# Designing a minibinder against a phage tail protein

The target is a phage tail protein, or possibly one domain of it. The site considered here consists mostly of beta strands, with a few neighbouring loop residues.

Target sequence: MSKLQLKIKDHDNNFIVLNNIRNLRFTLRNNREEVKDISSFGWRKVLDCAGSRHITIKINGILDSVLADELLRNSAMLNSNNDYEISFNAKEKIRLRCSVELYERYYDPVTFDSFTVVLASAEVVNAFH

The starting minibinder has 73 residues: SNLSPEDRTAEQFQGLYDRLAAKAKAEGQPEIVEETEDEVKTTFRVDGNEAVARINKKTGEVVTEITQLDENN

The two are predicted to dock like this:
Amino acid sequence: MSKLQLKIKDHDNNFIVLNNIRNLRFTLRNNREEVKDISSFGWRKVLDCAGSRHITIKINGILDSVLADELLRNSAMLNSNNDYEISFNAKEKIRLRCSVELYERYYDPVTFDSFTVVLASAEVVNAFH
Amino acid sequence: SNLSPEDRTAEQFQGLYDRLAAKAKAEGQPEIVEETEDEVKTTFRVDGNEAVARINKKTGEVVTEITQLDENN
Repeated sequence: MSKLQLKIKDHDNNFIVLNNIRNLRFTLRNNREEVKDISSFGWRKVLDCAGSRHITIKINGILDSVLADELLRNSAMLNSNNDYEISFNAKEKIRLRCSVELYERYYDPVTFDSFTVVLASAEVVNAFH
Repeated sequence: SNLSPEDRTAEQFQGLYDRLAAKAKAEGQPEIVEETEDEVKTTFRVDGNEAVARINKKTGEVVTEITQLDENN
């Protein structure tokens, strides 16, 4: 069984897991330039097209992790990029460099403190195992 | 290499989508298809993931999303 995980690189070049995530969404945008006559087209074949230019990662979670939360906050506050790793299982990993497009914290004295972050690919880091 | 890092990453994401789709089919998980004049939207769930693809019928743009669902959804 595989479960998607997101990791962020720390100052020692180690990838650490963002454990406090309640919701994680990966979006791959594939822009195709001249697909014509798509109304009569098998749309499943269009899904097989390569050509993505942009990956975004939306994360909603609970403020509970000190190190991982601090790394995300620092990337947002300094407007700096960081390296992230998406792990699908022990063998499949994708590494990419992202900027922080949005970083919000929500403090609720009744329930829990939470955050929302949107990461966008800024440079592509080589994916390998 | 003849592929850019962006193209290689996109191929890895497409591969993940395809493998999740194949597993969902093998497990008998439903695929929900919603089609309008301008868009086809497909949705399936497997292994605690929700996978959505949106195809813009006028432009050919494809947006693929994979969301990890919380265990206590």

Every structure described here, like every gain, loss or lack of change, is estimated by computation and has not been measured. Each variant makes substitutions in the best binder so far, called the reference, and is compared with it.

## 1. D7V and V62A

What happens with D7V in the binder's first helix and V62A in its fourth strand?

Prediction: The pair is tolerated, and the reference stays. Neither design has a reliably modelled position on the target, so contacts cannot explain the result.

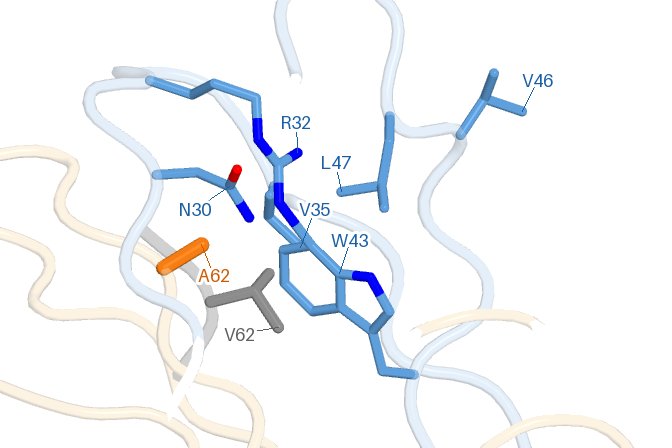
V62A is shown near target Asn30, Trp43 and Val46, with the old side chain gray, the new one orange and target residues blue. In every panel, a dashed line is a polar contact in that particular model; the discussion ignores those that don't recur across predictions.

## 2. D47S and V63I

Do D47S in a loop and V63I in strand 4 make a difference?

Prediction: Essentially no change is expected, and neither is kept. With one acid removed and one branched side chain enlarged, the binding mode remains uncertain.

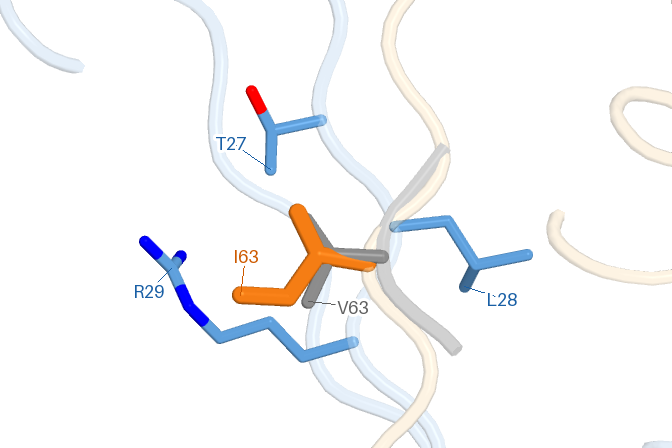
V63I is shown with target Thr27, Leu28 and Arg29.

## 3. R19K and I55L

What about two conservative substitutions, R19K in helix 1 and I55L in strand 3?

Prediction: The effect is neutral. Charge and hydrophobic character are preserved, and there is still no dependable model of the complex. The starting design remains the reference.

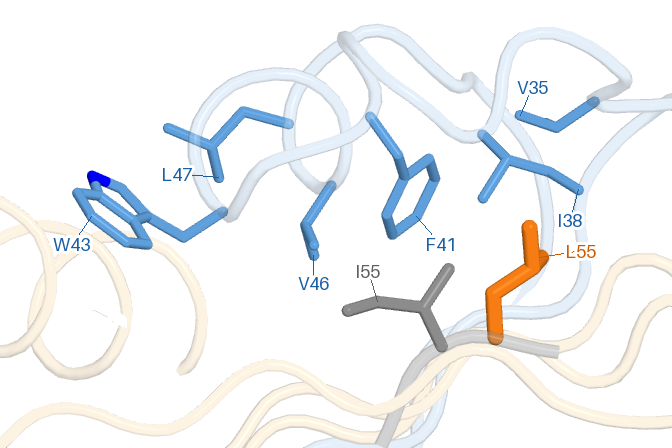
I55L is shown with target Ile38, Phe41 and Trp43.

## 4. Q68F

How does the binder respond to Q68F, which puts an aromatic ring in strand 4?

Prediction: The gain is large, and this variant becomes the reference. Whereas the Gln68 design could not be placed with confidence, binder Phe68 nestles against target Leu4, Leu24 and Phe88, and its backbone hydrogen bonds to that of Leu24. The ring probably suits this hydrophobic patch better than a polar amide does, anchoring the strand in one position.

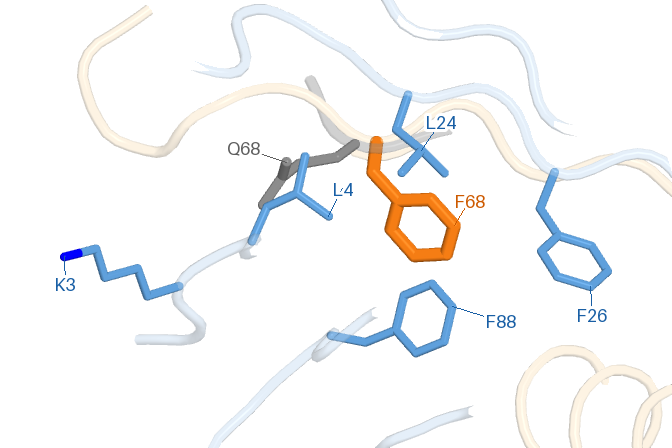
Q68F is shown with target Leu4, Leu24, Phe26 and Phe88.

## 5. E6D and L16F

In helix 1, what follows from shortening an acid with E6D and adding a ring with L16F?

Prediction: The pair is expected to reduce affinity and is dropped. Binder Glu6 lies near the like-charged target Glu123 and hydrogen bonds to the backbone of target Val124, whereas Asp6 only grazes the surface. Binder Phe16 keeps the leucine's contact with target Phe88 and also reaches target Glu92. Either the lost bond or the extra bulk could be responsible, and new contacts elsewhere do not compensate.

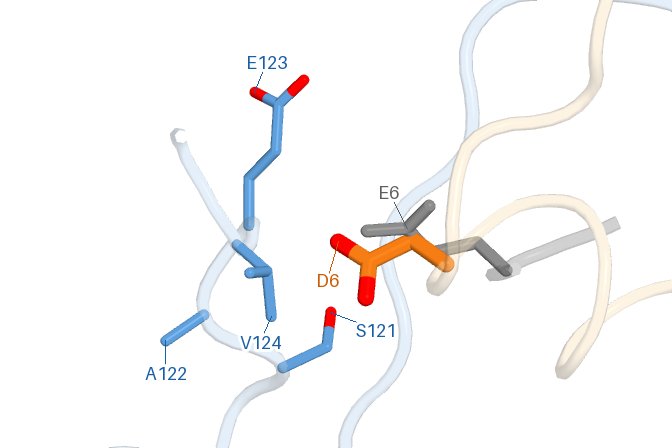
E6D is shown with target Ser121, Glu123 and Val124.

## 6. A10E

What does A10E do by adding an acid to helix 1?

Prediction: It is strongly damaging and is not kept. Binder Ala10 rests against target Leu28 and Arg53. Glu10 retains both contacts and adds a salt bridge to that arginine. The likely problem is space: an attractive charge pair may not repay the cost of fitting a long polar side chain where a methyl group sits.

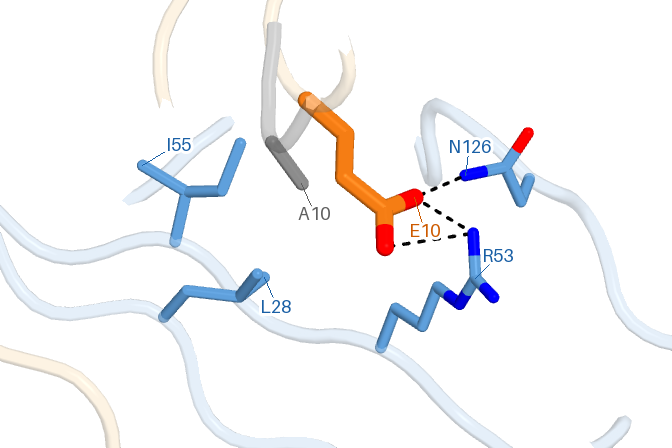
A10E is shown with target Leu28, Arg53 and Ile55.

## 7. T67W

How does strand 4 fare with T67W?

Prediction: A large loss results, so the threonine stays. Binder Thr67 hydrogen bonds to target Arg25, while Trp67 merely leans against it. A small polar partner seems to suit this arginine better than a bulky ring.

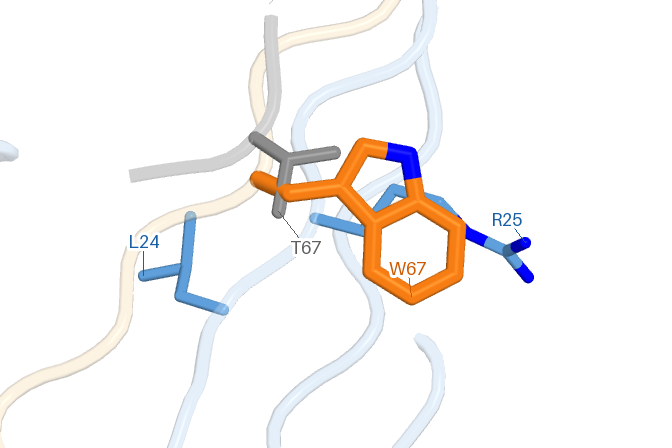
T67W is shown with target Leu24 and Arg25.

## 8. F13V and T64Y

What if F13V removes a ring from helix 1 while T64Y adds one to strand 4?

Prediction: The effect is negative, and the reference stands. Binder Val13 still touches target Phe26 and Leu28. Binder Tyr64 keeps the backbone bond to target Leu28, adds packing against it and target Leu47, and hydrogen bonds to the latter's backbone. However, the binder loses its Asp7 salt bridge to target Arg53 and its Glu65 hydrogen bond to target Thr27, and its Phe68 trades target Leu24 for Phe26. The pair may disturb the wider fit, though neither substitution can be singled out.

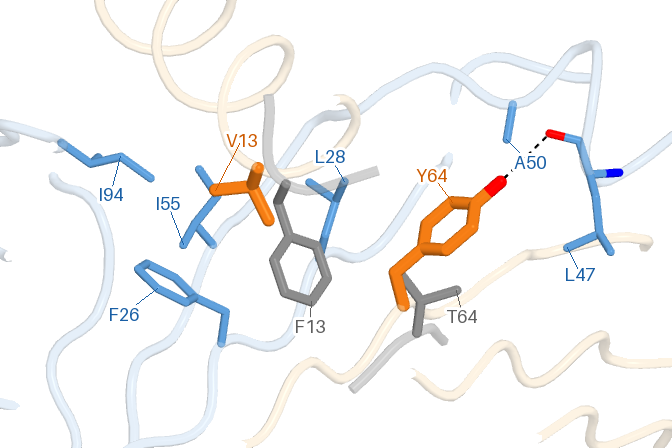
T64Y and F13V are shown with target Phe26, Leu28 and Leu47.

## 9. E6Q

Does neutralizing a helix 1 charge with E6Q matter?

Prediction: It is tolerated, with no clear gain, and is not adopted. Binder Gln6 avoids the like charge of target Glu123 and exchanges the bond to target Val124 for hydrogen bonds to target Ser121 and the backbone of target Arg53. One polar arrangement appears about as good as the other.

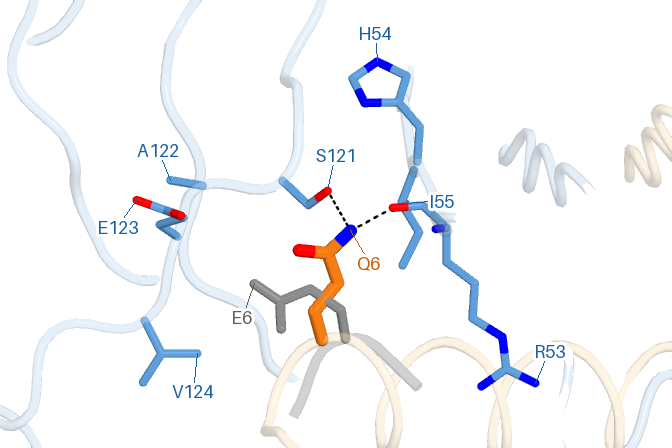
E6Q is shown with target Arg53, Ser121 and Glu123.

## 10. E6I and E11A

What comes of replacing two helix 1 acids through E6I and E11A?

Prediction: The pair is expected to enhance affinity, and both enter the reference. Binder Ile6 gives up the glutamate's polar contacts and lies against target Arg53 and Ile55. Binder Glu11 only brushes target Arg53, and Ala11 has no lasting contact. Since removing the charge at position 6 was not enough in E6Q, hydrophobic packing is a plausible explanation, although E11A may contribute.

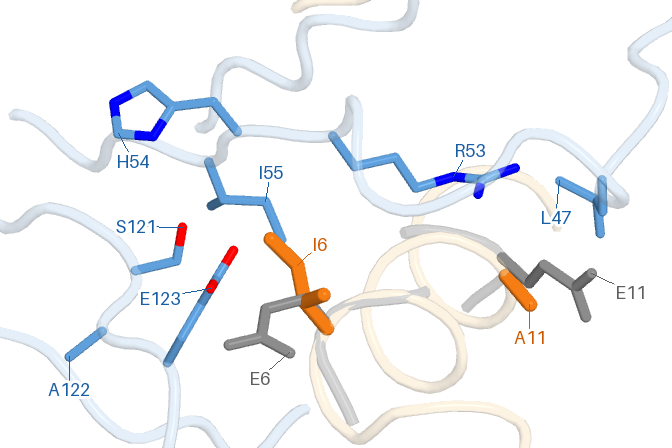
E6I and E11A are shown with target Arg53, Ile55 and Glu123.

## 11. A53T and I66N

How do two polar replacements, A53T in strand 3 and I66N in strand 4, affect the design?

Prediction: They are severely damaging and are discarded. Binder Thr53 loses the alanine's contact with target Trp43, while binder Asn66 preserves the backbone bond to target Phe26. These contacts say little about so large a loss. Asparagine favors strands less than isoleucine does and might destabilize this one, but its effect is not isolated.

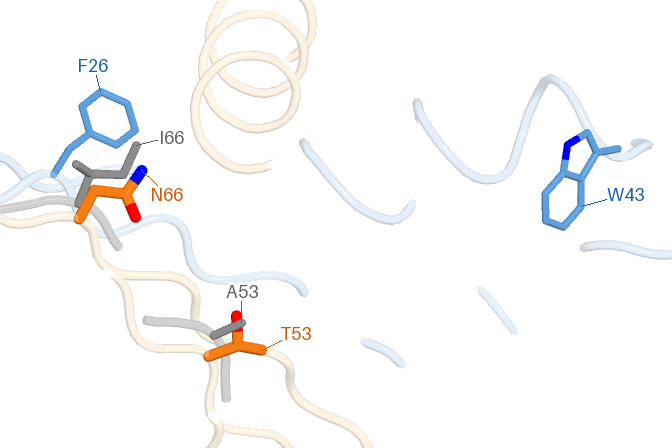
I66N and A53T are shown with target Phe26 and Trp43.

## 12. F44I and E65D

What is the effect of F44I in strand 2 together with E65D in strand 4?

Prediction: A loss is expected, and neither carries forward. Binder Ile44 lacks the original ring's contact with target Phe41. Binder Asp65 forms a salt bridge with target Arg25 but loses the glutamate's packing and hydrogen bond with target Thr27. The whole binder also shifts, and its Thr67 no longer bonds to target Arg25, so the cause is hard to localize.

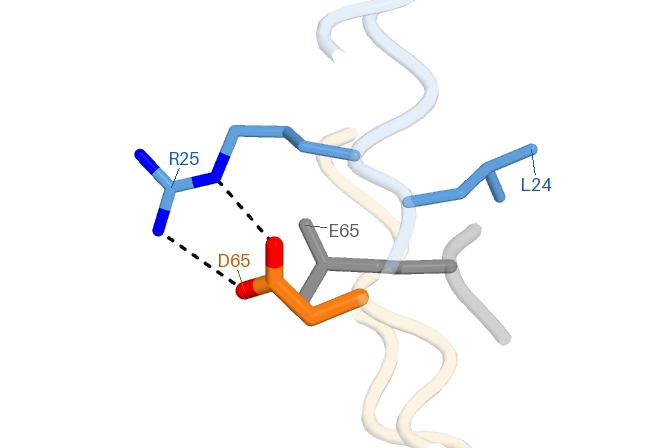
E65D is shown with target Leu24 and Arg25, with the old binder superimposed on the new pose.

## 13. T9M

What happens when T9M gives helix 1 a long, flexible side chain?

Prediction: The effect is strongly negative, and the reference is unchanged. Binder Thr9 sits against target Ile55, Ile94 and Leu96 and hydrogen bonds to the backbone of target Arg95. Met9 meets the same three hydrophobic residues without that bond. The cost could come from the missing bond, the methionine's shape, or both.

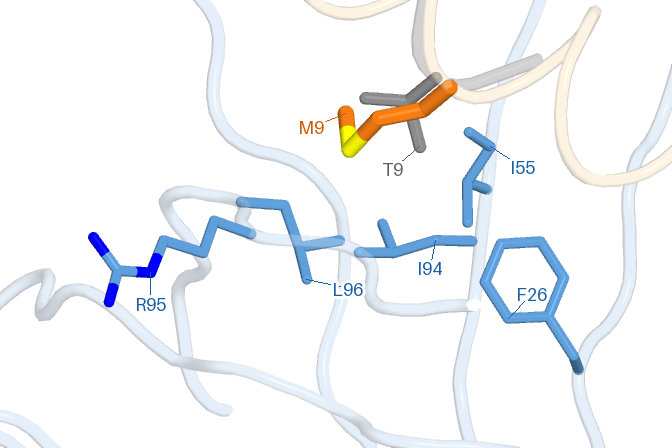
T9M is shown with target Ile55, Ile94, Arg95 and Leu96.

## 14. T9I and A53K

And what of T9I at the same position, combined with A53K in strand 3?

Prediction: This pair is advantageous and becomes the reference. Binder Ile9 contacts target Ile55, Ile94 and Leu96 and, like methionine, lacks the hydrogen bond, so that bond is dispensable here. Threonine and isoleucine both branch at the beta carbon, which suggests that the patch prefers a compact, branched shape. Binder Lys53 loses the contact with target Trp43 and finds no steady partner, but an indirect contribution cannot be excluded.

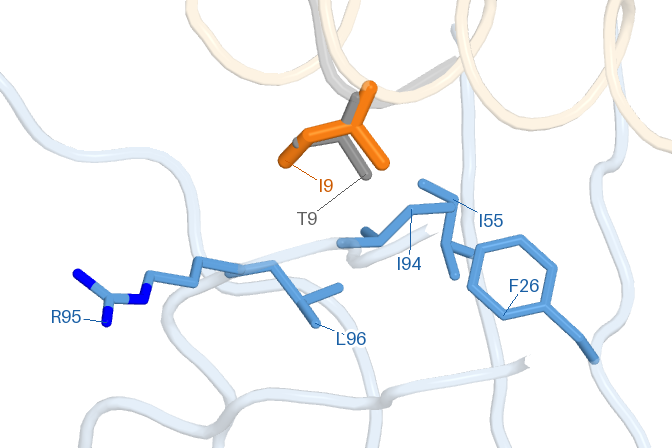
T9I is shown with target Ile55, Ile94, Arg95 and Leu96.

## 15. V63P and E71D

How does the binder take V63P in strand 4 and E71D in the loop beyond it?

Prediction: The loss is large, and both are set aside. Binder Val63 rests on target Arg29, which Pro63 hardly reaches. Neither acid at binder position 71 has a stable target contact. Proline is the likelier cause, since it restricts the backbone and lacks the amide hydrogen used in strand pairing.

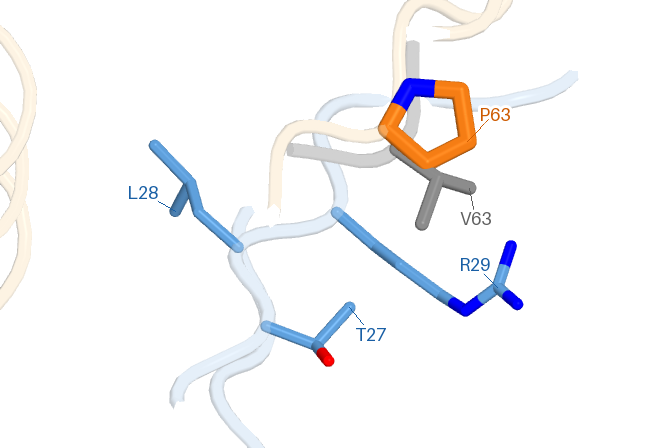
V63P is shown with target Thr27, Leu28 and Arg29.

## 16. A10F and V62Q

What results from A10F in helix 1 alongside V62Q in strand 4?

Prediction: The pair is expected to reduce affinity sharply and is not retained. Binder Phe10 adds target Asn30 and Ile55 to the alanine's contacts, and binder Gln62 keeps the backbone bond to target Asn30. Meanwhile, binder Phe68 loses its packing against target Leu24. Taken with A10E, this suggests crowding at position 10, though V62Q may share the blame.

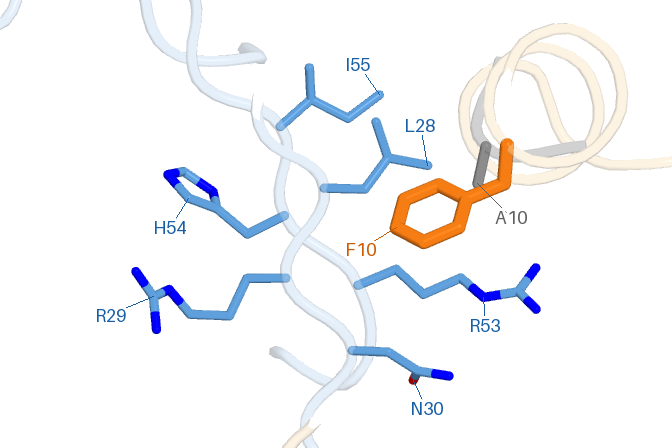
A10F is shown with target Leu28, Asn30, Arg53 and Ile55.

## 17. D7W and Q12E

What do D7W and Q12E, both in helix 1, bring?

Prediction: Their effect is negative, so the reference holds. Binder Asp7 forms a salt bridge with target Arg53, whereas Trp7 finds no consistent partner. Binder Glu12 still touches target Ile94, but loses the glutamine's hydrogen bond to the backbone of target Lys93 and brings a like charge near target Glu92. Both changes plausibly worsen the polar match, despite new contacts near the binder's N terminus.

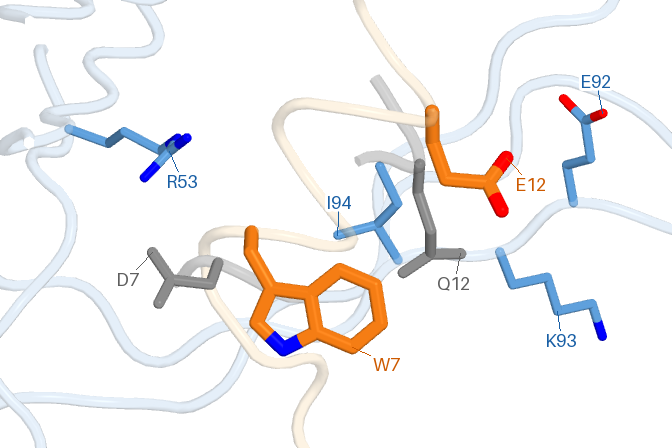
Q12E and D7W are shown with target Arg53, Glu92, Lys93 and Ile94.

## 18. F68L

What changes when F68L swaps the strand 4 ring for an aliphatic side chain?

Prediction: The substitution is highly damaging, and phenylalanine stays. Binder Leu68 keeps contact with target Leu4 and Phe88 and the backbone bond to target Leu24, but no longer packs against that residue. The binder also loses packing with target Arg22 and Arg25. Hydrophobicity alone seems insufficient, and the broader ring probably fills the patch better.

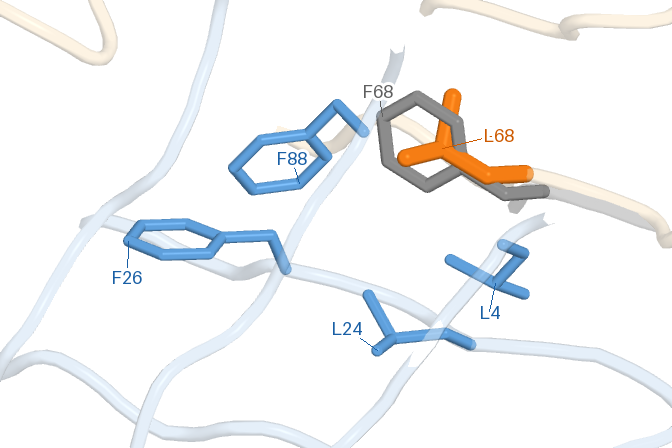
F68L is shown with target Leu4, Leu24, Phe26 and Phe88.

## What the predictions favor

The best design carries E6I, T9I, E11A, A53K and Q68F. It has a confidently modelled interface and a large predicted gain over the start.

Its sequence is: SNLSPIDRIAAQFQGLYDRLAAKAKAEGQPEIVEETEDEVKTTFRVDGNEAVKRINKKTGEVVTEITFLDENN

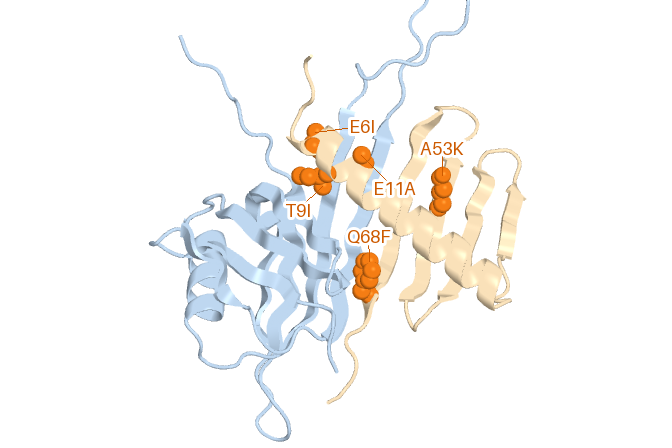
The final complex is shown with the target pale blue, the binder pale orange and side chains that differ from the start as orange spheres.

The predictions favor a binder that pairs a strand with the target and lays a helix alongside. The backbones of binder Val62, Thr64, Ile66, Phe68 and Asp70 bond to target Asn30, Leu28, Phe26, Leu24 and Arg22, respectively. The clearest side-chain preference is for phenylalanine at binder position 68, which far outperforms both glutamine and leucine. Along the same strand, binder Glu61 and Glu65 complement target Arg29 and Arg25.

On the binder's helix, the favored pattern is a small alanine at 10 with hydrophobic residues around it: Ile6, Ile9, Phe13 and Leu16. Binder Asp7 and Arg19 pair with target Arg53 and Glu92, and binder Gln12 bonds to the target backbone. Many of these choices rest on paired substitutions or modelled contacts, so their individual value is less certain.

The predictions argue against glutamate at binder position 10, methionine at 9 and tryptophan at 67. More tentatively, they disfavor a ring at 10, an acid at 12, and poor strand formers at 63 and 66. Added contacts often accompany predicted losses here, so the preferred side chains appear to be those that fit the available space and preserve the paired strand.